# Shaping a minibinder for the methyltransferase SpoU

A loop asparagine offers hydrogen bonds beside a largely hydrophobic helical surface on SpoU, a tRNA/rRNA methyltransferase from the Patescibacteria group. A 63-residue minibinder lays two helices across this site.

Target sequence: MNKNNKLKVLILPNIRSAINVGAIFRTADALGIDMVYLVGVTPRPTDKFGRIQKDIKKSALGAEEFVKWEYKEKLLPLLNKLRKDNYFIVAIEQGKNSKDYRKIKIKEKTAFILGEEVYGIKENILDKCDAIAEIPMHGKKESLNVSVACGVALFRMMYL

Starting binder: MPSGLSPKMQRLMARLISIAMQIGRSERAFAAGDISEDELDRRIIQAADDLTATLRAMLEELQ

Predicted complex (target, then binder):
Amino acid sequence: MNKNNKLKVLILPNIRSAINVGAIFRTADALGIDMVYLVGVTPRPTDKFGRIQKDIKKSALGAEEFVKWEYKEKLLPLLNKLRKDNYFIVAIEQGKNSKDYRKIKIKEKTAFILGEEVYGIKENILDKCDAIAEIPMHGKKESLNVSVACGVALFRMMYL
Amino acid sequence: MPSGLSPKMQRLMARLISIAMQIGRSERAFAAGDISEDELDRRIIQAADDLTATLRAMLEELQ
Repeated sequence: MNKNNKLKVLILPNIRSAINVGAIFRTADALGIDMVYLVGVTPRPTDKFGRIQKDIKKSALGAEEFVKWEYKEKLLPLLNKLRKDNYFIVAIEQGKNSKDYRKIKIKEKTAFILGEEVYGIKENILDKCDAIAEIPMHGKKESLNVSVACGVALFRMMYL
Repeated sequence: MPSGLSPKMQRLMARLISIAMQIGRSERAFAAGDISEDELDRRIIQAADDLTATLRAMLEELQ
């Protein structure tokens, strides 16, 4: 049950793969995410002319119709607005000053930022987050697909 | 944070991690030219199916 002070939103800046976006919509639906912000070059389920993005439709299997989403051209204005609206901002990323995702306490209003597939999340964006949550990897040089990292981290932080 | 996850929750969390690692390997295989983009996309869609089923089982376990 999502009240005005209990909101979980997901921010997808510059995700390249429409297939990954659709998979993320399925995760957002399953987890009860209240809003998905599609930012910059991230593919949208429908463009501004009403054309359907076929790859999102293929992978989302209707989840894009049940989860609210909005397009935003630029990330920083969105983050400034969310901070003014008292959102706790969490980046899902490995890097400087990151902490084990299992140790992070989120707040009732939380915005999660996922990184794009190749370059992750830029350092100047990470500097504006309240927490940087990493998923510890077992000494192997494994990276997580962005859509699956969403499920792993968000389930733990939202429900455990 | 609750201490001591049930054995079933532990298995489900391990399954999530396994799905994540498998797709990570597939993305590297694509980058290396070992599989096509169509094959990668198929694997991501299958992983989304498996992930969604696993997440729903985890949510049910919390009830």

Every structure here is predicted, and every verdict on binding is computed from those structures, not measured. Each trial makes substitutions in the parent, meaning the best binder so far, and is judged against it.

## 1. What does I45R do in helix 2?

Predicted binding is weaker, so the parent stays. Ile45 rests against the target's Ile19, Lys58 and Ser59. Arginine loses the Ile19 contact and brings a positive charge near Lys58, probably trading hydrophobic packing for repulsion.

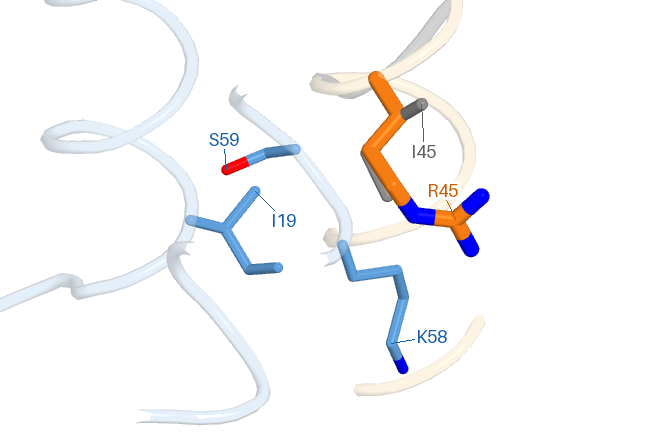
I45R, with the old side chain gray, the new one orange, and target Ile19, Lys58 and Ser59 blue. Dashes in these pictures mark polar contacts in a single prediction; only those that persist from model to model count as bonds in the text.

## 2. How does T52I/L59F fare?

The pair is predicted to improve binding and is carried forward. In helix 2, Ile52 settles against target Arg26, which threonine only grazed, while Phe59 keeps target Phe155 and Tyr159 and adds Leu31. Other contacts come and go. Fuller hydrophobic coverage may explain the gain, though neither substitution is tested alone.

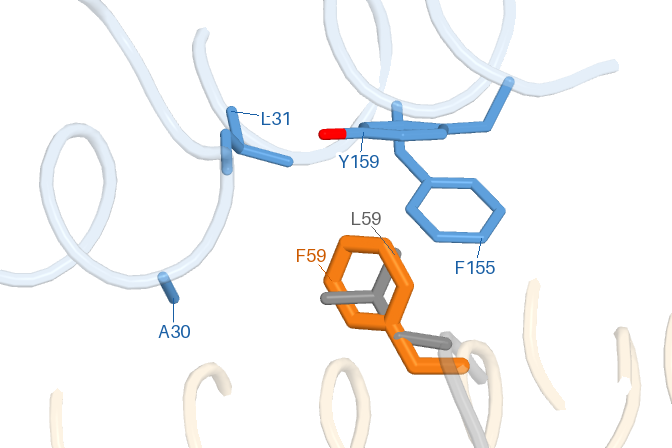
L59F with target Ala30, Leu31, Phe155 and Tyr159.

## 3. What follows from P2D near the N-terminus?

It is predicted to be neutral and is not kept. Pro2, in a binder loop, touches target Arg102 and Arg156, whereas aspartate finds no steady partner. Those contacts seem to contribute little.

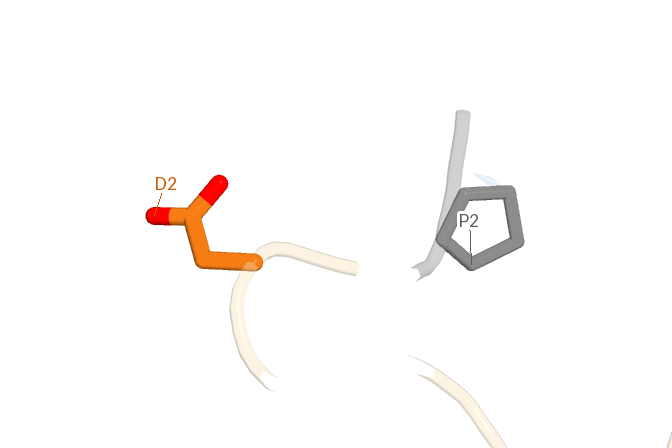
P2D, with the old binder laid onto the new pose.

## 4. What happens with L51A?

Predicted binding is stronger, and Ala51 joins the parent. Leucine at this helix 2 position meets target Thr27 and Val148; alanine keeps only Val148, and binder Leu55 leaves target Leu31. Lost contacts do not explain a gain, although a smaller side chain might relieve crowding.

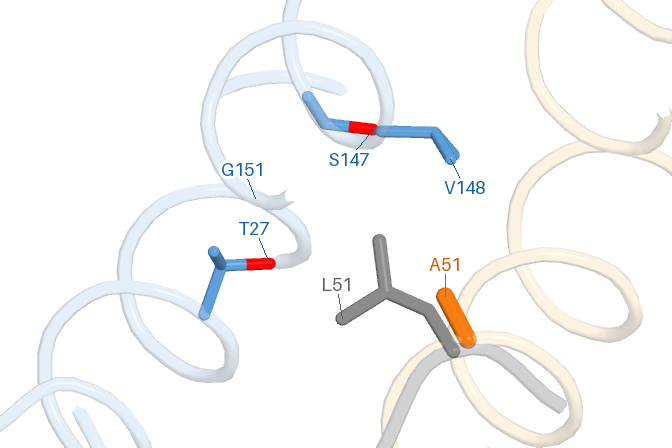
L51A with target Thr27, Ser147, Val148 and Gly151.

## 5. How does E27F/D49Q compare?

By the model, this variant is far less likely to bind, and it is dropped. Glu27 in helix 1 hydrogen-bonds to target Asn20 and Asn145; phenylalanine cannot, and lies against Ser17, Asn20 and Glu117 instead. In helix 2, Gln49 gives up the salt bridge from Asp49 to target Arg26. Either polar loss, or both, could be responsible.

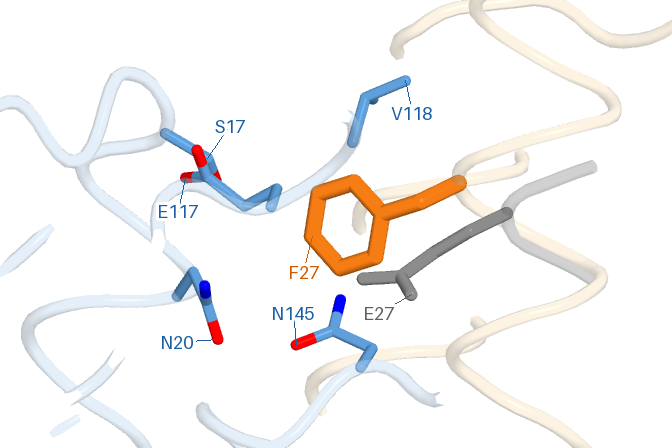
E27F with target Ser17, Asn20, Glu117 and Asn145.

## 6. What does G24N do in helix 1?

It is predicted to impair binding, so glycine stays. Gly24 only skims target Ser143 and Asn145, while asparagine presses against Ser143 and Leu144. The added contact may amount to crowding where the helix passes this target loop.

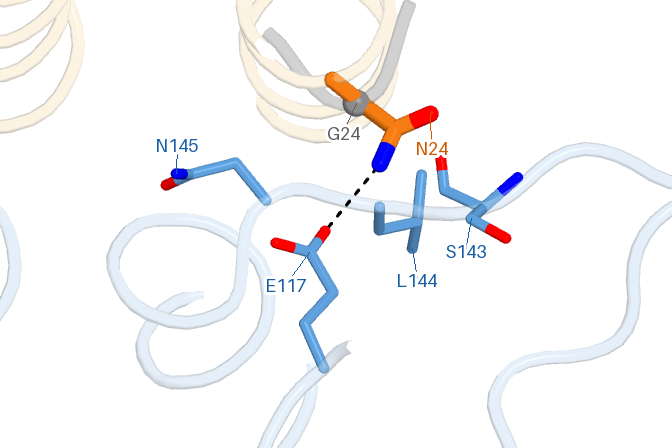
G24N with target Glu117, Ser143, Leu144 and Asn145.

## 7. What is the effect of M21R?

Predicted binding is about the same, and the parent stands. Met21 in helix 1 touches target Met137, Glu142 and Leu144. Arginine keeps the hydrophobic partners and forms a salt bridge with Glu142, whose benefit may be offset by the cost of removing water from the charges.

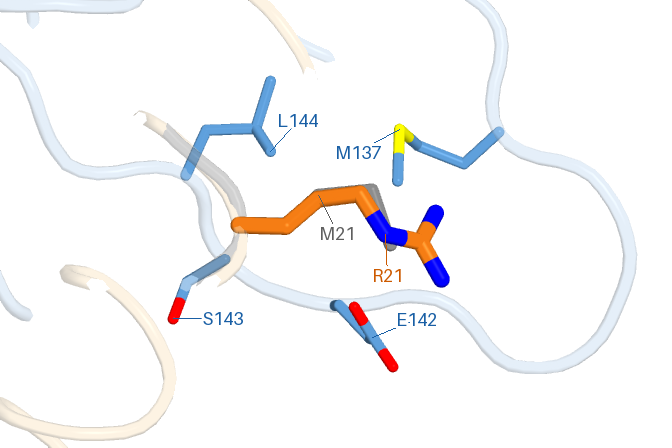
M21R with target Met137, Glu142, Ser143 and Leu144.

## 8. Where does M9N/A20L lead?

The pair is predicted to be strongly deleterious and is discarded. In helix 1, Ala20 nestles against target Leu144 and Val148 and makes a backbone-to-backbone hydrogen bond with Asn145. Leucine also reaches target Ile135 and Ala149 but loses that bond, perhaps by wedging the chains apart. Asn9 largely forfeits methionine's contacts with target Phe155 and Leu160, so the blame cannot be assigned.

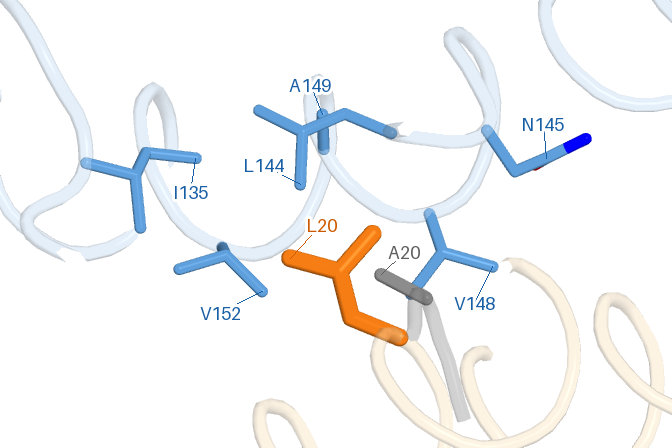
A20L with target Ile135, Leu144, Asn145, Val148 and Ala149.

## 9. How does the design respond to I44W?

Predicted binding is far weaker, so Ile44 remains in helix 2. Isoleucine touches target Ile19; tryptophan adds Ser17 and a hydrogen bond to Asn20. However, binder Ile45 loses target Ile19, and binder Met9 and Met21 also shed contacts, suggesting that the large ring disturbs the wider fit.

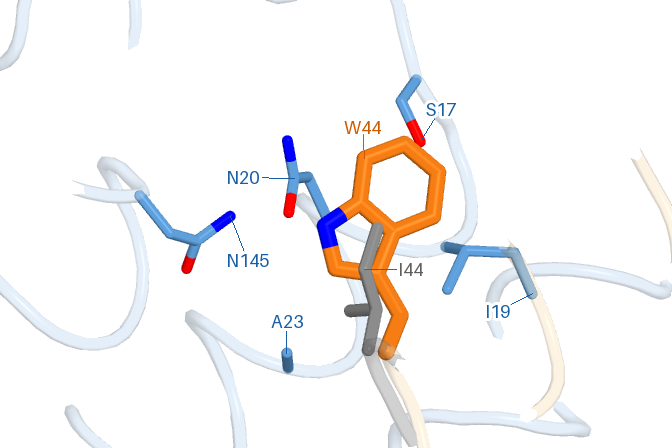
I44W with target Ser17, Ile19 and Asn20.

## 10. What comes of I23G?

It is predicted to be beneficial, and Gly23 is carried forward. Ile23 in helix 1 leans on target Asn145, which glycine scarcely reaches. No new contact accounts for the gain. Removing bulk may ease the fit around Asn145, a hydrogen-bond partner of binder Ala20 and Glu27.

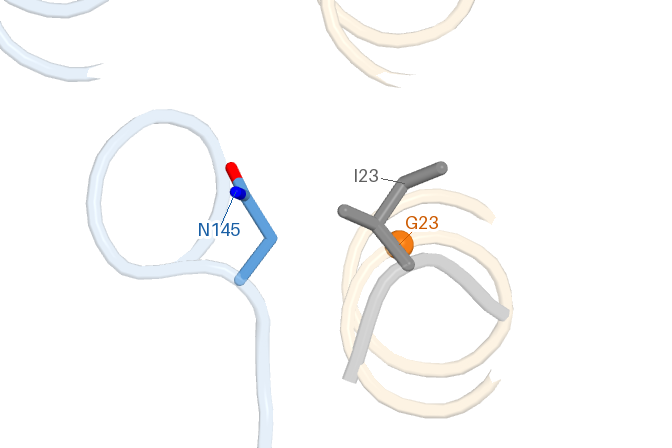
I23G with target Asn145.

## 11. What does I17K change?

Predicted binding hardly moves, and the substitution is set aside. Ile17 in helix 1 contacts target Val152. Lysine instead lies along target Ile135 and hydrogen-bonds to the backbone of Pro136, apparently an even exchange.

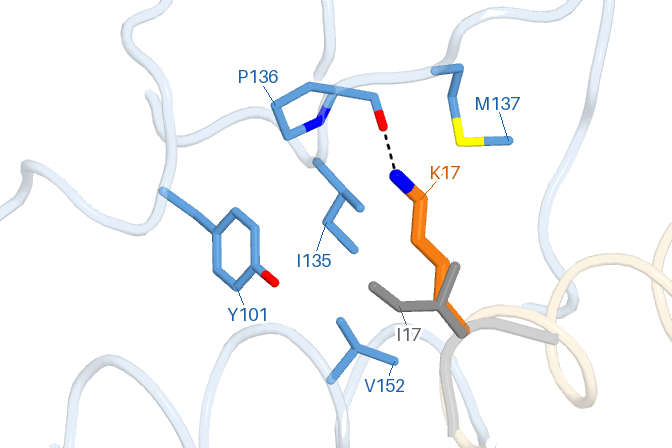
I17K with target Ile135, Pro136 and Val152.

## 12. What happens with G24H/E27Q?

The variant is less likely to bind, by the model, and the parent stays. His24 meets target Ser143 and Leu144, as asparagine did at this position. Gln27 keeps the hydrogen bond to target Asn145 but loses the one to Asn20. Crowding and lost hydrogen bonding are both plausible causes.

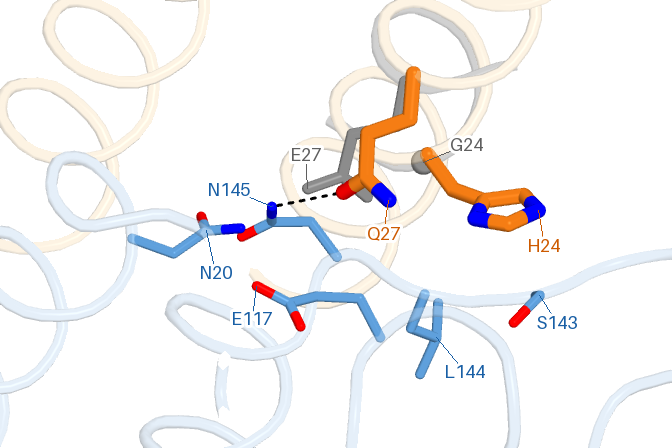
G24H/E27Q with target Asn20, Ser143, Leu144 and Asn145.

## 13. How does A48Y fare in helix 2?

It is predicted to impair binding severely and is rejected. Ala48 sits against target Ala23. Tyrosine also reaches target Ile19, Asn20, Asn145, Ser147 and Val148, with a hydrogen bond to Asn20. These additions probably reflect a ring forced into a space better suited to a methyl group.

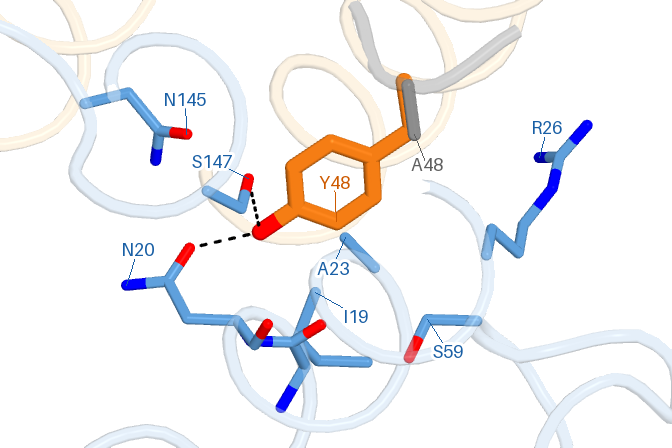
A48Y with target Ile19, Asn20, Ala23, Asn145 and Ser147.

## 14. What is the effect of I45V?

The substitution is predicted to be neutral, leaving the parent unchanged. Valine keeps target Ser59 but no longer reaches Ile19 or Lys58. Since losing Ile19 is tolerated here, arginine's earlier penalty more likely comes from its charge or length.

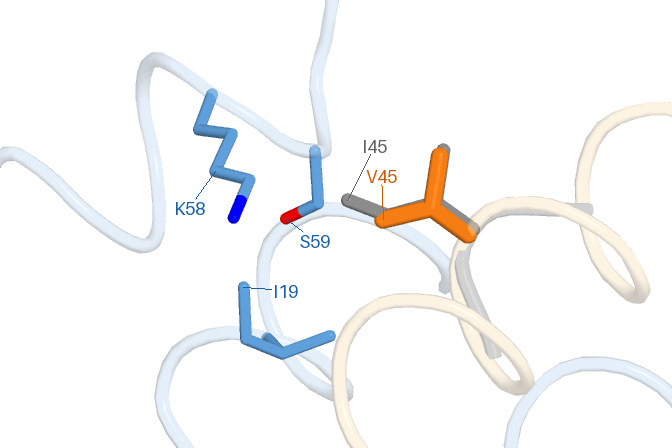
I45V with target Ile19, Lys58 and Ser59.

## 15. What does L62V do near the C-terminus?

Predicted binding is similar, so Leu62 stays. Leucine touches target Phe155 and Tyr159, while the shorter valine reaches only Phe155. The Tyr159 contact appears dispensable at this end of helix 2.

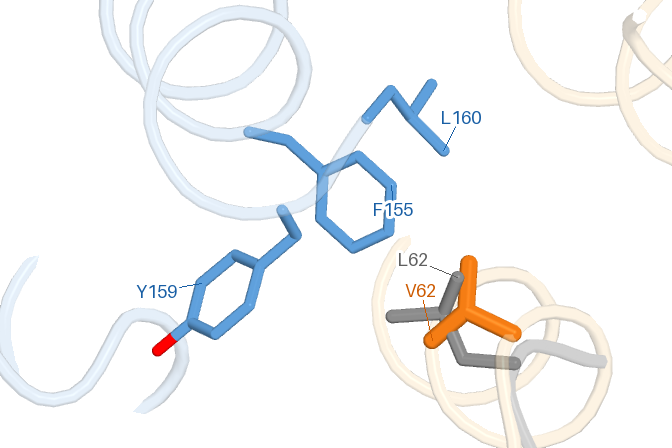
L62V with target Phe155, Tyr159 and Leu160.

## 16. How does I44V/L55M compare?

By the model, it is about as likely to bind as the parent, which is retained. Val44 preserves the contact with target Ile19, and methionine at binder position 55 trades target Phe155 for Thr27. Modest hydrophobic swaps seem tolerated, though opposing effects could cancel.

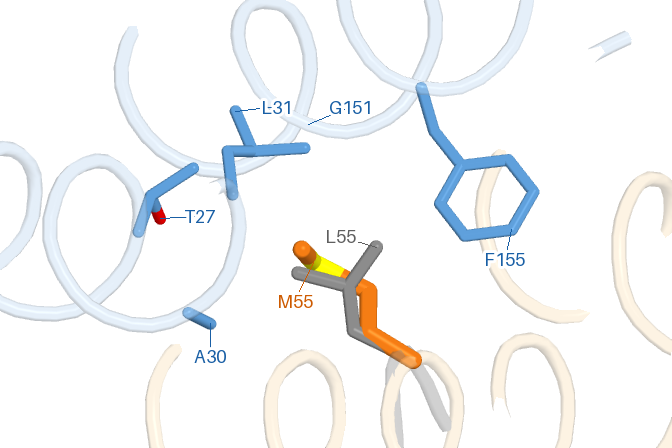
L55M with target Thr27, Leu31 and Phe155.

## 17. What follows from I52M?

Predicted binding holds level, and Ile52 stays. Methionine keeps target Arg26 and adds Thr27, while binder Ala48 loses target Ala23. Either hydrophobic side chain seems able to lie along the arginine.

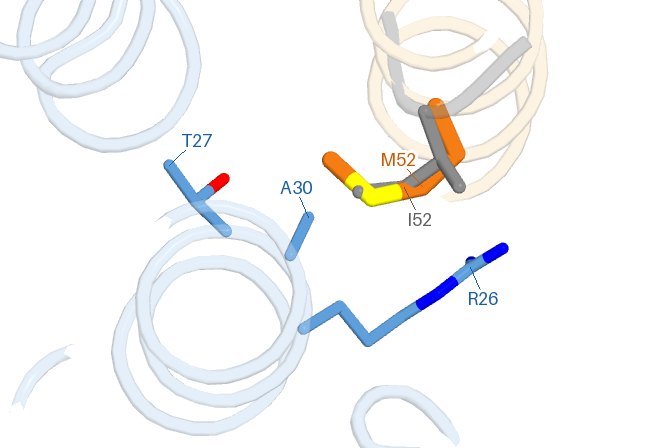
I52M with target Arg26, Thr27 and Ala30.

## 18. Where does A20V/E27N lead?

Predicted binding is much weaker, and neither substitution is kept. Val20 still touches target Leu144 and Val148 but, like leucine, lacks the backbone bond to Asn145. Asn27 bonds to the backbone of target Ser143 instead of to Asn20 and Asn145. Losing this network is the likely cause, though the substitutions' shares are unknown.

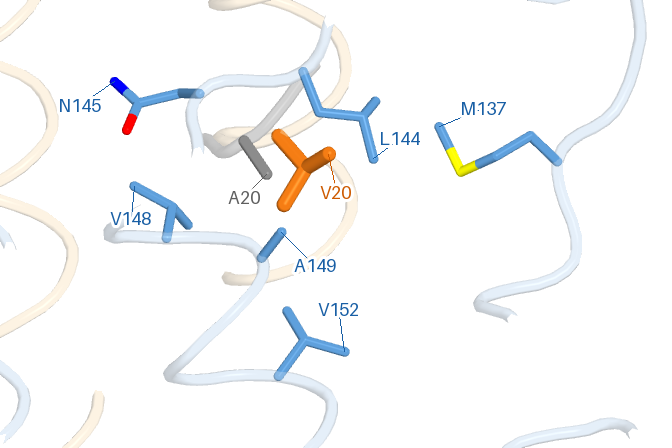
A20V with target Leu144, Asn145 and Val148.

## 19. What comes of S18A?

It is predicted to be neutral and is not adopted. Neither serine nor alanine makes a lasting target contact from this helix 1 position, which fits the unchanged outcome.

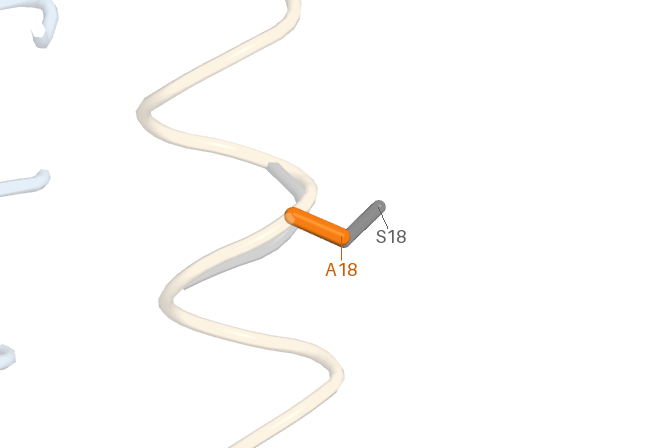
S18A, with no target residue close enough to draw.

## Which design ranks best?

The best design carries I23G/L51A/T52I/L59F. Its interface is modelled with confidence, and its predicted binding is far stronger than that of the starting binder.

Final binder: MPSGLSPKMQRLMARLISIAMQGGRSERAFAAGDISEDELDRRIIQAADDAIATLRAMFEELQ

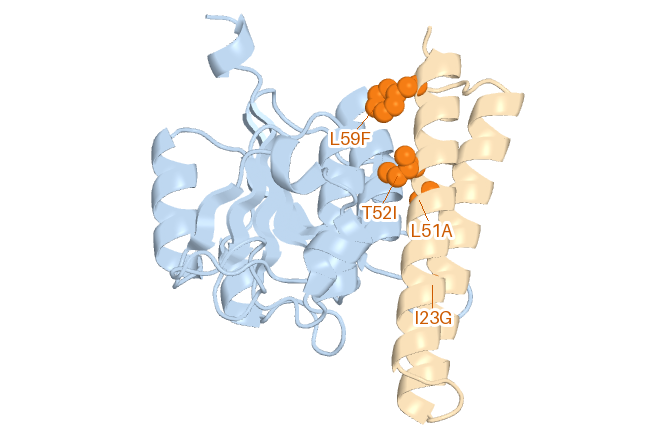
The final complex, with the target pale blue, the binder pale orange and side chains that differ from the start as orange spheres.

## What does this target want from a binder?

The predictions favor a close polar fit around target Asn145, with binder Ala20 making the backbone hydrogen bond and Glu27 bonding to target Asn20 and Asn145. They also favor keeping binder Asp49 paired with target Arg26, although the evidence for all three positions comes from paired substitutions.

Small residues are preferred where the chains run close: glycine at binder positions 23 and 24, and alanine at 48 and 51. Medium hydrophobic side chains suit positions 44 and 45 near target Ile19, and position 52 beside target Arg26. Around target Phe155, the best design gathers a hydrophobic cluster of Met9, Leu55, Met58, Phe59 and Leu62. Binder positions 2, 17, 18 and 21 tolerate the alternatives tried.

The predictions argue against positive charge near target Lys58, added bulk at binder positions 24, 44 and 48 and probably 20, and extra contacts gained at the expense of the hydrogen bonds to target Asn145.